# Mutating a minibinder against a RecT family protein

Target, a RecT family protein: MTSDITTQNTDGESSIYQSQNSFEFAQRQAKSLCESNLVPTDYRGQKGLPNCLVALEMSKRMNLSPLTVMQNLNIIHGTPSWSAQFISSQILGCGRFTNFDYIVSGQGETLEVQCVAKRVEDQKIVKGTPVSMRMAKLEGWTRNSKYQSMPELMLRNRAATFFGRQYIPDLLLGVQTSEEVVDIQPLNVTPETDKESLNDHGM

Starting binder: SREEIIEKIVEIMLEMVAGDPDISLEDILEELEEHLDNVENNPDLPPEQRELFSDIYRQFIKFLKARIAR

In silico complex, binder last:
């Protein structure tokens, strides 16, 4: 906290400098980014400015660059949500687990994926909620056609999401995943079907 | 402070809207109010995060309404 990657290490000056940097950064970055193609659609244009504020707040709380946050934090009807890839990266990079792995079993309707890892703190094996194709059907996730074309990938993403929410909720700040928000709201902008391949859903 | 940042970003938005005749502040306000409603009533967000994001949208709406009213 007191040491700063950019400046002198005077405690009072560092605090003031960091606060002033966030302020100048918000002004400069919001206008520049929303006028560019560097950010996903959710953050572009006049309508993207409030979403940039959400991303700036998250970047401050997570100590990540705003661009990194914007590229991983989707805003779906005003609700921020993490990509599954971001959740996996936090699990792998947080230092709390080793041997993170996906246990895949079954096939077809019984296809099931469960995340497991060894927790560094106590050396216990910890397990996330197993997810299956049967669960995906009962929960309505299979409206997304990728569950038919890429079922194992979709179940891996869900399993990582459940593991992350269960074991590192503090690192995710409790924000939903894009998978959860999209699956619950099949009528956002358009049916989530092939228009989902466009960037308006996750971006 | 967050309020100061939001106020300045609203000024940026006003400048951008003034330069584009196809965009109305009332449409932006309507969309923001919809987003606020979605966040405020989202049971899947933890209470702290729900209030944080709602506060951002509320403050944005507050400053935007003040500028539309003058």

All structures and binding effects here are computed predictions, not experimental measurements.

## Mutant 1

Binder Glu31 forms a salt bridge with target Lys47, and binder Ile56 rests against target Glu57. Would p.Glu31Tyr/p.Ile56Ser change predicted binding relative to the starting design?

Prediction: Yes, it binds more weakly. No reliable pose emerges. A charge pair and a hydrophobic side chain go together, so neither loss can be singled out.

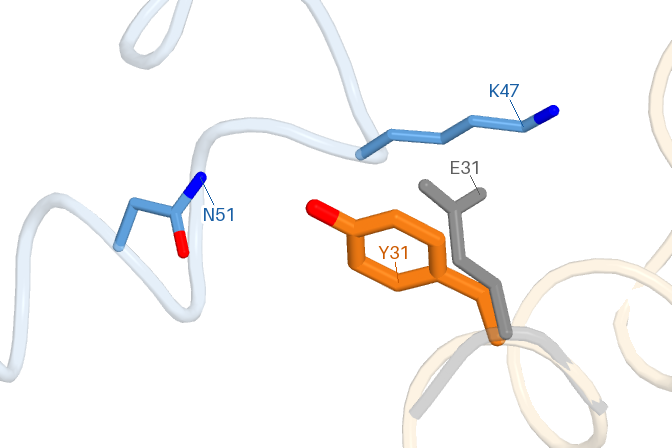
Binder p.Glu31Tyr overlaid on the earlier pose, with the old side chain gray, the new one orange, and target Lys47 and Asn51 blue. These views use one predicted model apiece and draw its polar contacts as dashes; some don't hold up in repeat predictions, and the text doesn't count them.

## Mutant 2

Binder loop residue Ile23 touches target Gln46, while binder Leu45 has no steady partner. Does p.Ile23Tyr/p.Leu45Val improve predicted binding?

Prediction: No, it makes binding worse. The binder's placement is uncertain, leaving no contacts to explain why.

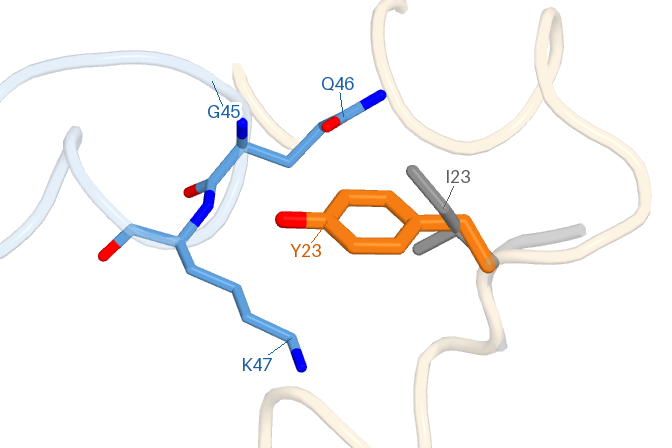
Binder p.Ile23Tyr overlaid on the earlier pose, near target Gly45, Gln46 and Lys47.

## Mutant 3

In binder helix 2, Glu31 pairs with target Lys47, and Asn38 hydrogen-bonds to the backbone of target His77. Is p.Glu31Asn/p.Asn38Asp an upgrade?

Prediction: No, a downgrade, without a dependable pose. Aspartate cannot donate hydrogen bonds as asparagine can, but the cause remains unresolved.

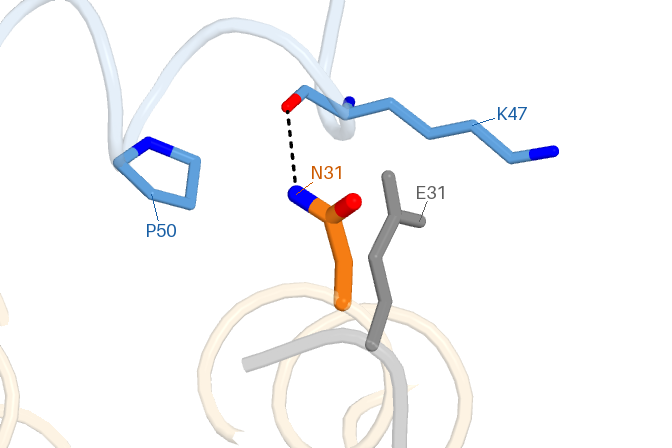
Binder p.Glu31Asn near target Lys47 and Pro50.

## Mutant 4

Neither Gly19, in a binder loop, nor Asp27, in helix 2, steadily touches the target. Would p.Gly19Asp/p.Asp27Gly alter predicted binding?

Prediction: Yes, it binds more strongly and becomes the working design. Asp19 has no steady partner and Gly27 only grazes target Gln46, but the pose shifts. Binder Ile23 and Ile28 reach target Leu49, and the binder's Ser24 backbone hydrogen-bonds to Gln46. The benefit probably comes indirectly, through this reseating.

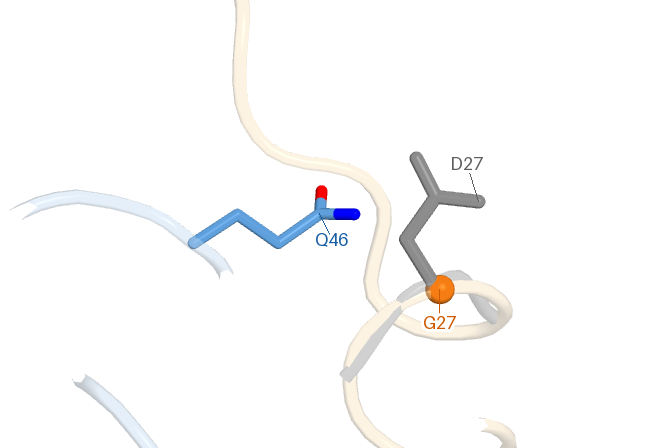
Binder p.Asp27Gly near target Gln46, with the old binder overlaid on the new pose.

## Mutant 5

Binder Met16 lies against target Lys31 and Cys34, and binder His35 against target Pro50, His77 and Gly78. Binder Pro43 lacks a steady contact. Does p.Met16Val/p.His35Ser/p.Pro43Glu improve predicted binding?

Prediction: No, binding worsens, and the pose is unreliable. Shortening two contacting side chains may leave gaps.

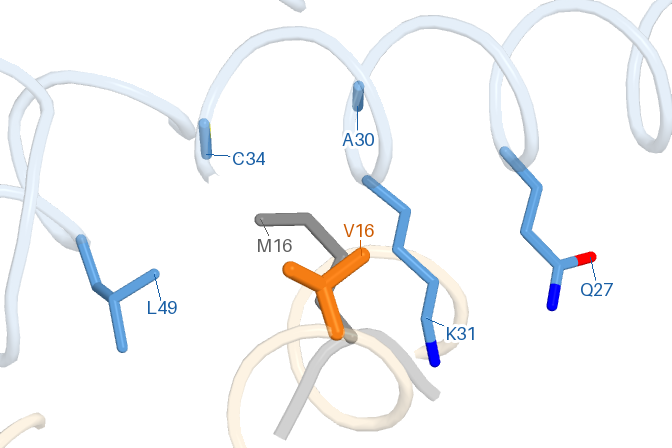
Binder p.Met16Val overlaid on the earlier pose, near target Gln27, Lys31 and Cys34.

## Mutant 6

Binder Glu31 touches target Lys47. In binder helix 3, Leu52 meets target Arg61, and Phe53 sits against target Val54, Met58 and Pro80. Is p.Glu31Arg/p.Leu52Phe/p.Phe53Ile an upgrade?

Prediction: No, a major downgrade, with no trustworthy pose. Arginine may repel Lys47, and isoleucine may cover the hydrophobic patch less well than a flat ring.

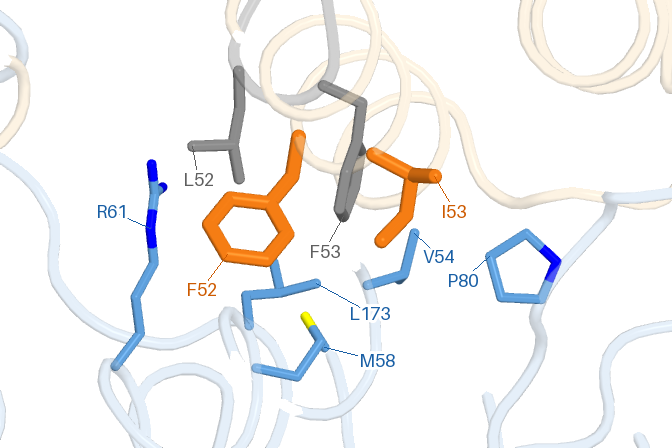
Binder p.Leu52Phe/p.Phe53Ile near target Val54, Met58, Arg61 and Pro80.

## Mutant 7

Binder Glu15 brushes target Lys31, while binder Met16, Asn38 and Ile56 meet target Lys31 and Cys34, His77, and Glu57, respectively. Would p.Glu15Phe/p.Met16Glu/p.Asn38Tyr/p.Ile56His change predicted binding?

Prediction: Yes, it binds far more weakly and finds no convincing pose. Making two hydrophobic contacts polar could contribute, though four mutations obscure the cause.

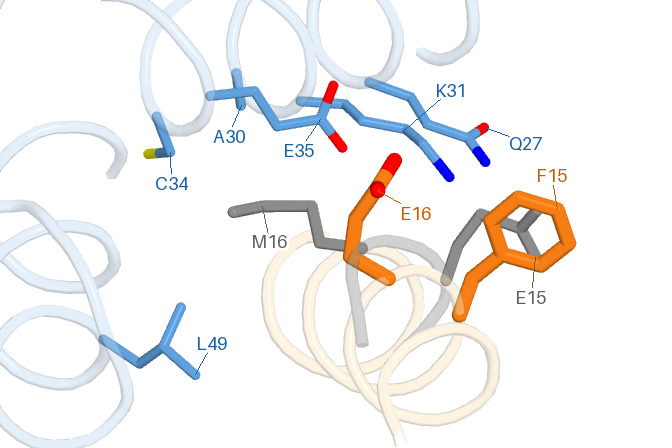
Binder p.Glu15Phe/p.Met16Glu overlaid on the earlier pose, near target Lys31, Cys34 and Glu35.

## Mutant 8

Binder Asn42 skims target Thr79, Leu52 contacts target Arg61, and Phe53 covers target Val54, Met58 and Pro80. Does p.Asn42Gly/p.Leu52Tyr/p.Phe53Leu improve predicted binding?

Prediction: No, it makes binding much worse, and the placement is doubtful. As in mutant 6, position 52 gains a ring while 53 loses one, suggesting that shape matters beyond hydrophobicity.

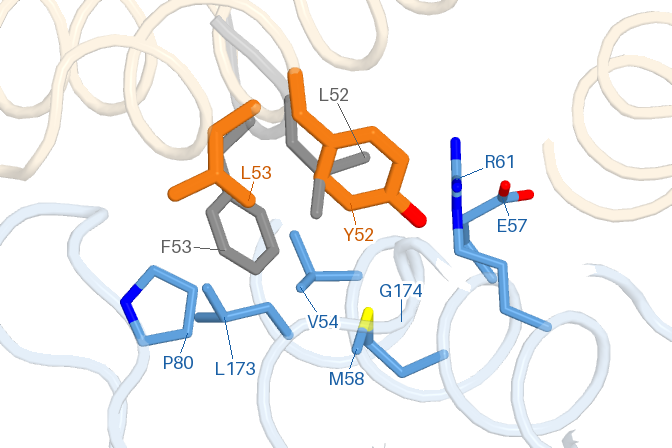
Binder p.Leu52Tyr/p.Phe53Leu overlaid on the earlier pose, near target Val54, Met58, Arg61 and Pro80.

## Mutant 9

Binder Arg2 forms a salt bridge with target Glu57, beside the like-charged target Arg61. Binder Glu15, Gly27 and Val39 lightly touch target Lys31, Gln46, and Gly78 and Thr79, respectively. Is p.Arg2Met/p.Glu15Gln/p.Gly27Ile/p.Val39Leu an upgrade?

Prediction: No, a steep downgrade, with no reliable pose. Losing the salt bridge or crowding Gln46 with isoleucine might be responsible.

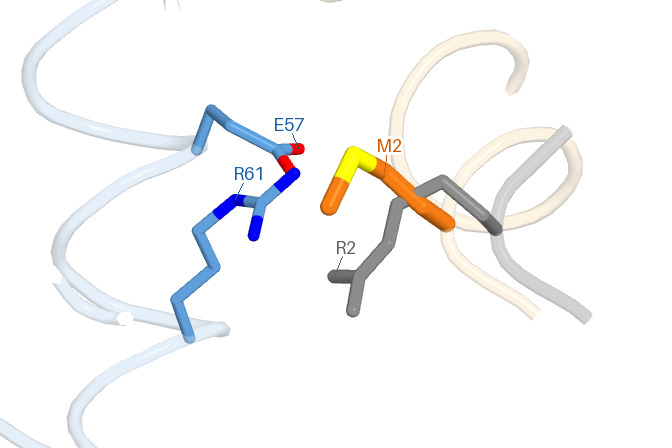
Binder p.Arg2Met overlaid on the earlier pose, near target Glu57 and Arg61.

## Mutant 10

Binder Ile23 contacts target Gln46 and Leu49. Binder Glu31, Asn38 and Leu45 meet target Lys47, the His77 backbone and Thr79, respectively. Would p.Ile23Tyr/p.Glu31Ile/p.Asn38Thr/p.Leu45Met change predicted binding?

Prediction: Yes, it binds more strongly and becomes the working design. Tyr23 adds target Gly45 to its contacts, and Ile31 spans Gln46, Lys47 and Pro50. Met45 keeps Thr79, while Thr38 gives up the hydrogen bond. Broader packing plausibly outweighs that loss. Tyr23 also appeared in mutant 2, so its surroundings evidently matter.

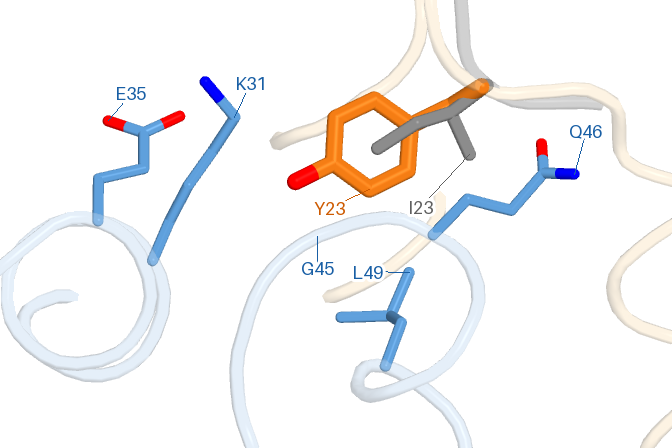
Binder p.Ile23Tyr near target Gly45, Gln46 and Leu49.

## Mutant 11

In binder helix 1, Ile5 touches target Lys60 and Ile6 touches target Glu57. Binder Ile28 rests on target Gln46 and Leu49. Does p.Ile5Thr/p.Ile6Tyr/p.Ile28Val improve predicted binding?

Prediction: Yes, greatly, and this becomes the working design. Thr5 keeps Lys60, Tyr6 keeps Glu57 and adds a hydrogen bond to target Arg61, and Val28 settles on target Leu49 and Pro50. Hydroxyl-bearing side chains may suit this charged patch better than isoleucine, though no mutation is tested alone.

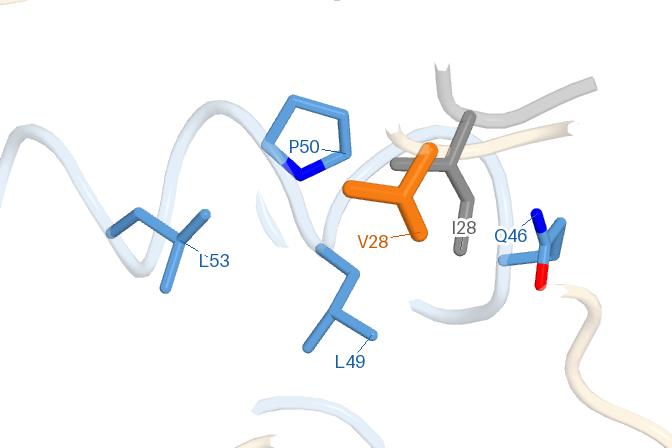
Binder p.Ile28Val near target Gln46, Leu49, Pro50 and Leu53.

## Mutant 12

Binder His35 lies against target His77 and Gly78, and binder loop residue Asp44 touches target Ile184. Is p.His35Ser/p.Asp44Lys an upgrade?

Prediction: No, a large downgrade. Lys44 still reaches Ile184, but Ser35 has no steady contact, and binder Leu52 loses target Arg61. Serine is probably too short to reach the target's loop.

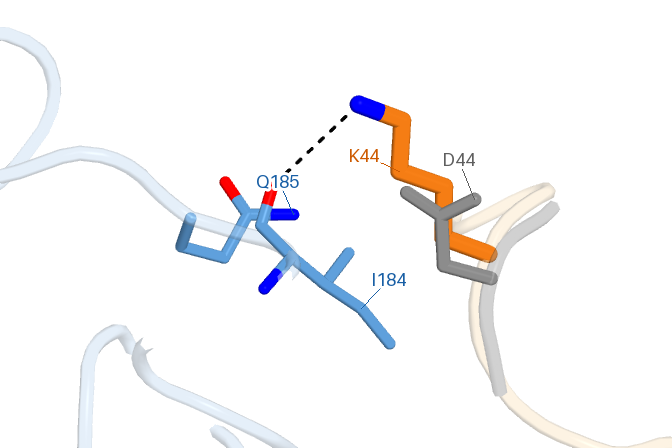
Binder p.Asp44Lys near target Ile184 and Gln185.

## Mutant 13

Binder Met16 touches target Lys31, and His35 meets target His77 and Gly78. Binder Gln49 hydrogen-bonds to the backbones of target Pro80 and Gln176. Would p.Met16Val/p.His35Ser/p.Gln49Ala change predicted binding?

Prediction: Yes, it binds more weakly. Val16 and Ala49 make only glancing contacts, Ser35 makes no steady one, and binder Tyr57 loses its hydrogen bond to Gly78. A looser hold on that loop may be the cause.

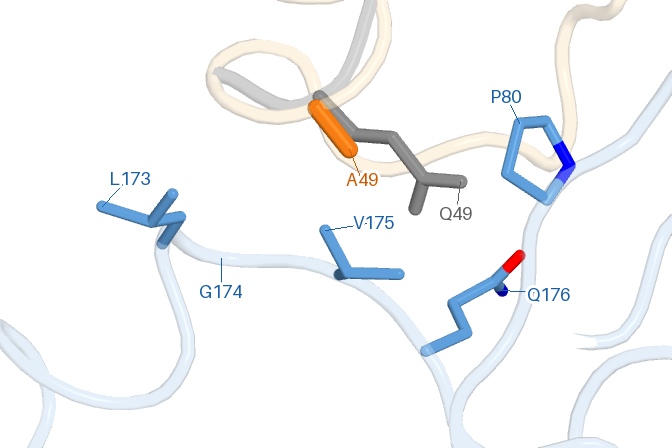
Binder p.Gln49Ala near target Pro80 and Leu173 through Gln176.

## Mutant 14

Binder Arg2 pairs with target Glu57, Val28 rests on target Leu49 and Pro50, Gln49 bonds to target Pro80 and Gln176, and Asp55 grazes target Arg61. Does p.Arg2Tyr/p.Val28Ala/p.Gln49Leu/p.Asp55Glu improve predicted binding?

Prediction: No, binding worsens. Tyr2 lies against Arg61 without the salt bridge, Ala28 loses Pro50, Leu49 of the binder only brushes target Leu173, and Glu55 has no steady partner. Binder Leu52 and Ile56 also leave Arg61, so several losses may add up.

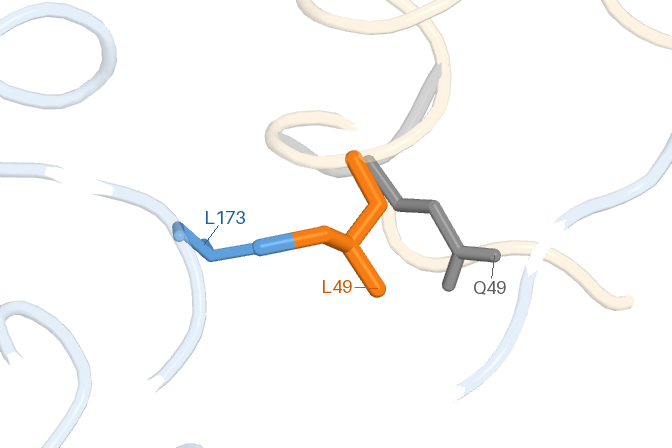
Binder p.Gln49Leu near target Leu173, with the old binder overlaid on the new pose.

## Mutant 15

Binder Asp44 touches target Ile184, and binder Gln49 bonds to the target backbone at Pro80 and Gln176. Is p.Asp44Lys/p.Gln49Ala an upgrade?

Prediction: No, more of a sidegrade, so the working design stays. Lys44 skims Gln176 and Ile184, Ala49 nestles against target Gly174 and Val175, and binder Met45 gains Pro80. Gln49's hydrogen bonds seem dispensable here. That both mutations are tolerated points to p.His35Ser as the likely liability shared by mutants 5, 12 and 13.

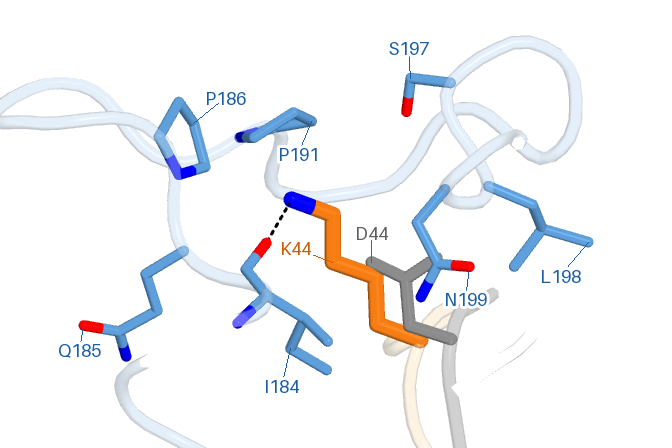
Binder p.Asp44Lys near target Ile184, Gln185 and Pro186.

## Mutant 16

Binder Arg2 pairs with target Glu57, and Tyr6 bonds to target Arg61. Binder Ile9 lies on target Leu53, Leu56 and Glu57, and Tyr23 on target Gly45, Gln46 and Leu49. Would p.Arg2Tyr/p.Tyr6Phe/p.Ile9Asp/p.Tyr23Phe change predicted binding?

Prediction: Yes, it binds more weakly, in a shifted pose. Tyr2 hydrogen-bonds to Glu57, while Asp9 bonds to target Gln27 and forms a salt bridge with target Lys60. However, Phe6 moves to Leu53, losing the Arg61 bond, and Phe23 just grazes Gln46. The new polar contacts apparently cannot repay these losses and the cost of placing a charge against leucine.

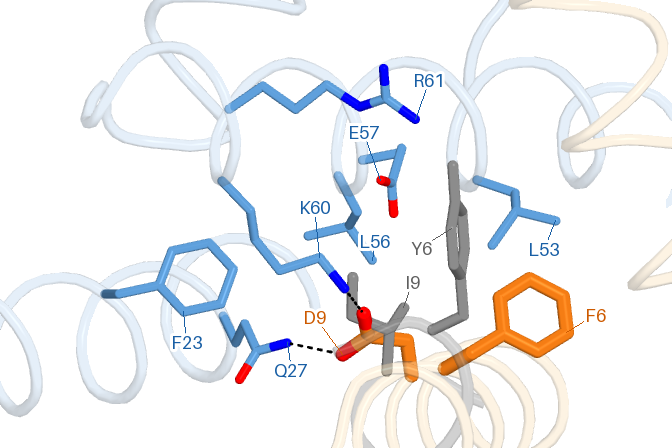
Binder p.Tyr6Phe/p.Ile9Asp near target Gln27, Leu53, Leu56, Lys60 and Arg61.

## The final design

Mutant 11 is the best overall, carrying forward the mutations of mutants 4 and 10. It is predicted to bind far better than the starting design, with a confidently modelled interface.

Final binder: SREETYEKIVEIMLEMVADDPDYSLEGVLEILEEHLDTVENNPDMPPEQRELFSDIYRQFIKFLKARIAR

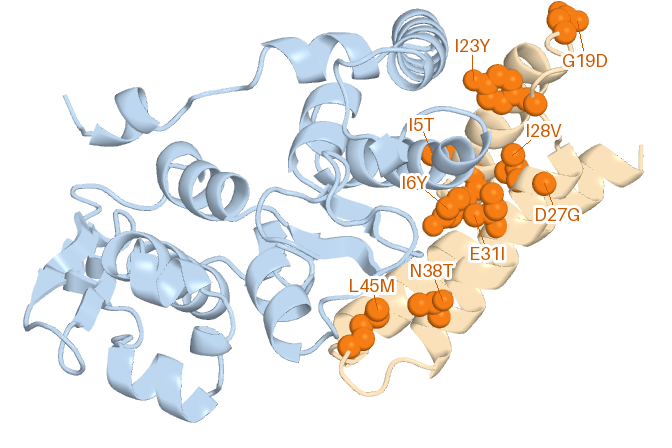
The final complex, with the target pale blue, the binder pale orange, and side chains that differ from the start as orange spheres.

## What this target wants

The predictions favor hydrophobic coverage of target Leu49, Pro50, Leu53, Val54 and Met58. Binder Ile9, Met13, Val28, Ile31, Leu32 and Leu52 supply aliphatic side chains, while Phe53, Tyr57 and Phe60 supply rings.

Around that surface, they favor side chains that combine reach with polarity: binder Arg2 and Tyr6 at target Glu57 and Arg61, Tyr23 over target Gly45 and Gln46, and His35 at target His77 and Gly78. Binder positions 44 and 49 appear more forgiving.

The clearest mutation to avoid is serine at binder position 35. The predictions also disfavor replacing Arg2 or Met16, trading Phe53 for an aliphatic residue while making position 52 aromatic, and putting polar residues at 9 or 56. Each of these was tested only alongside other mutations, so the individual effects remain inferences.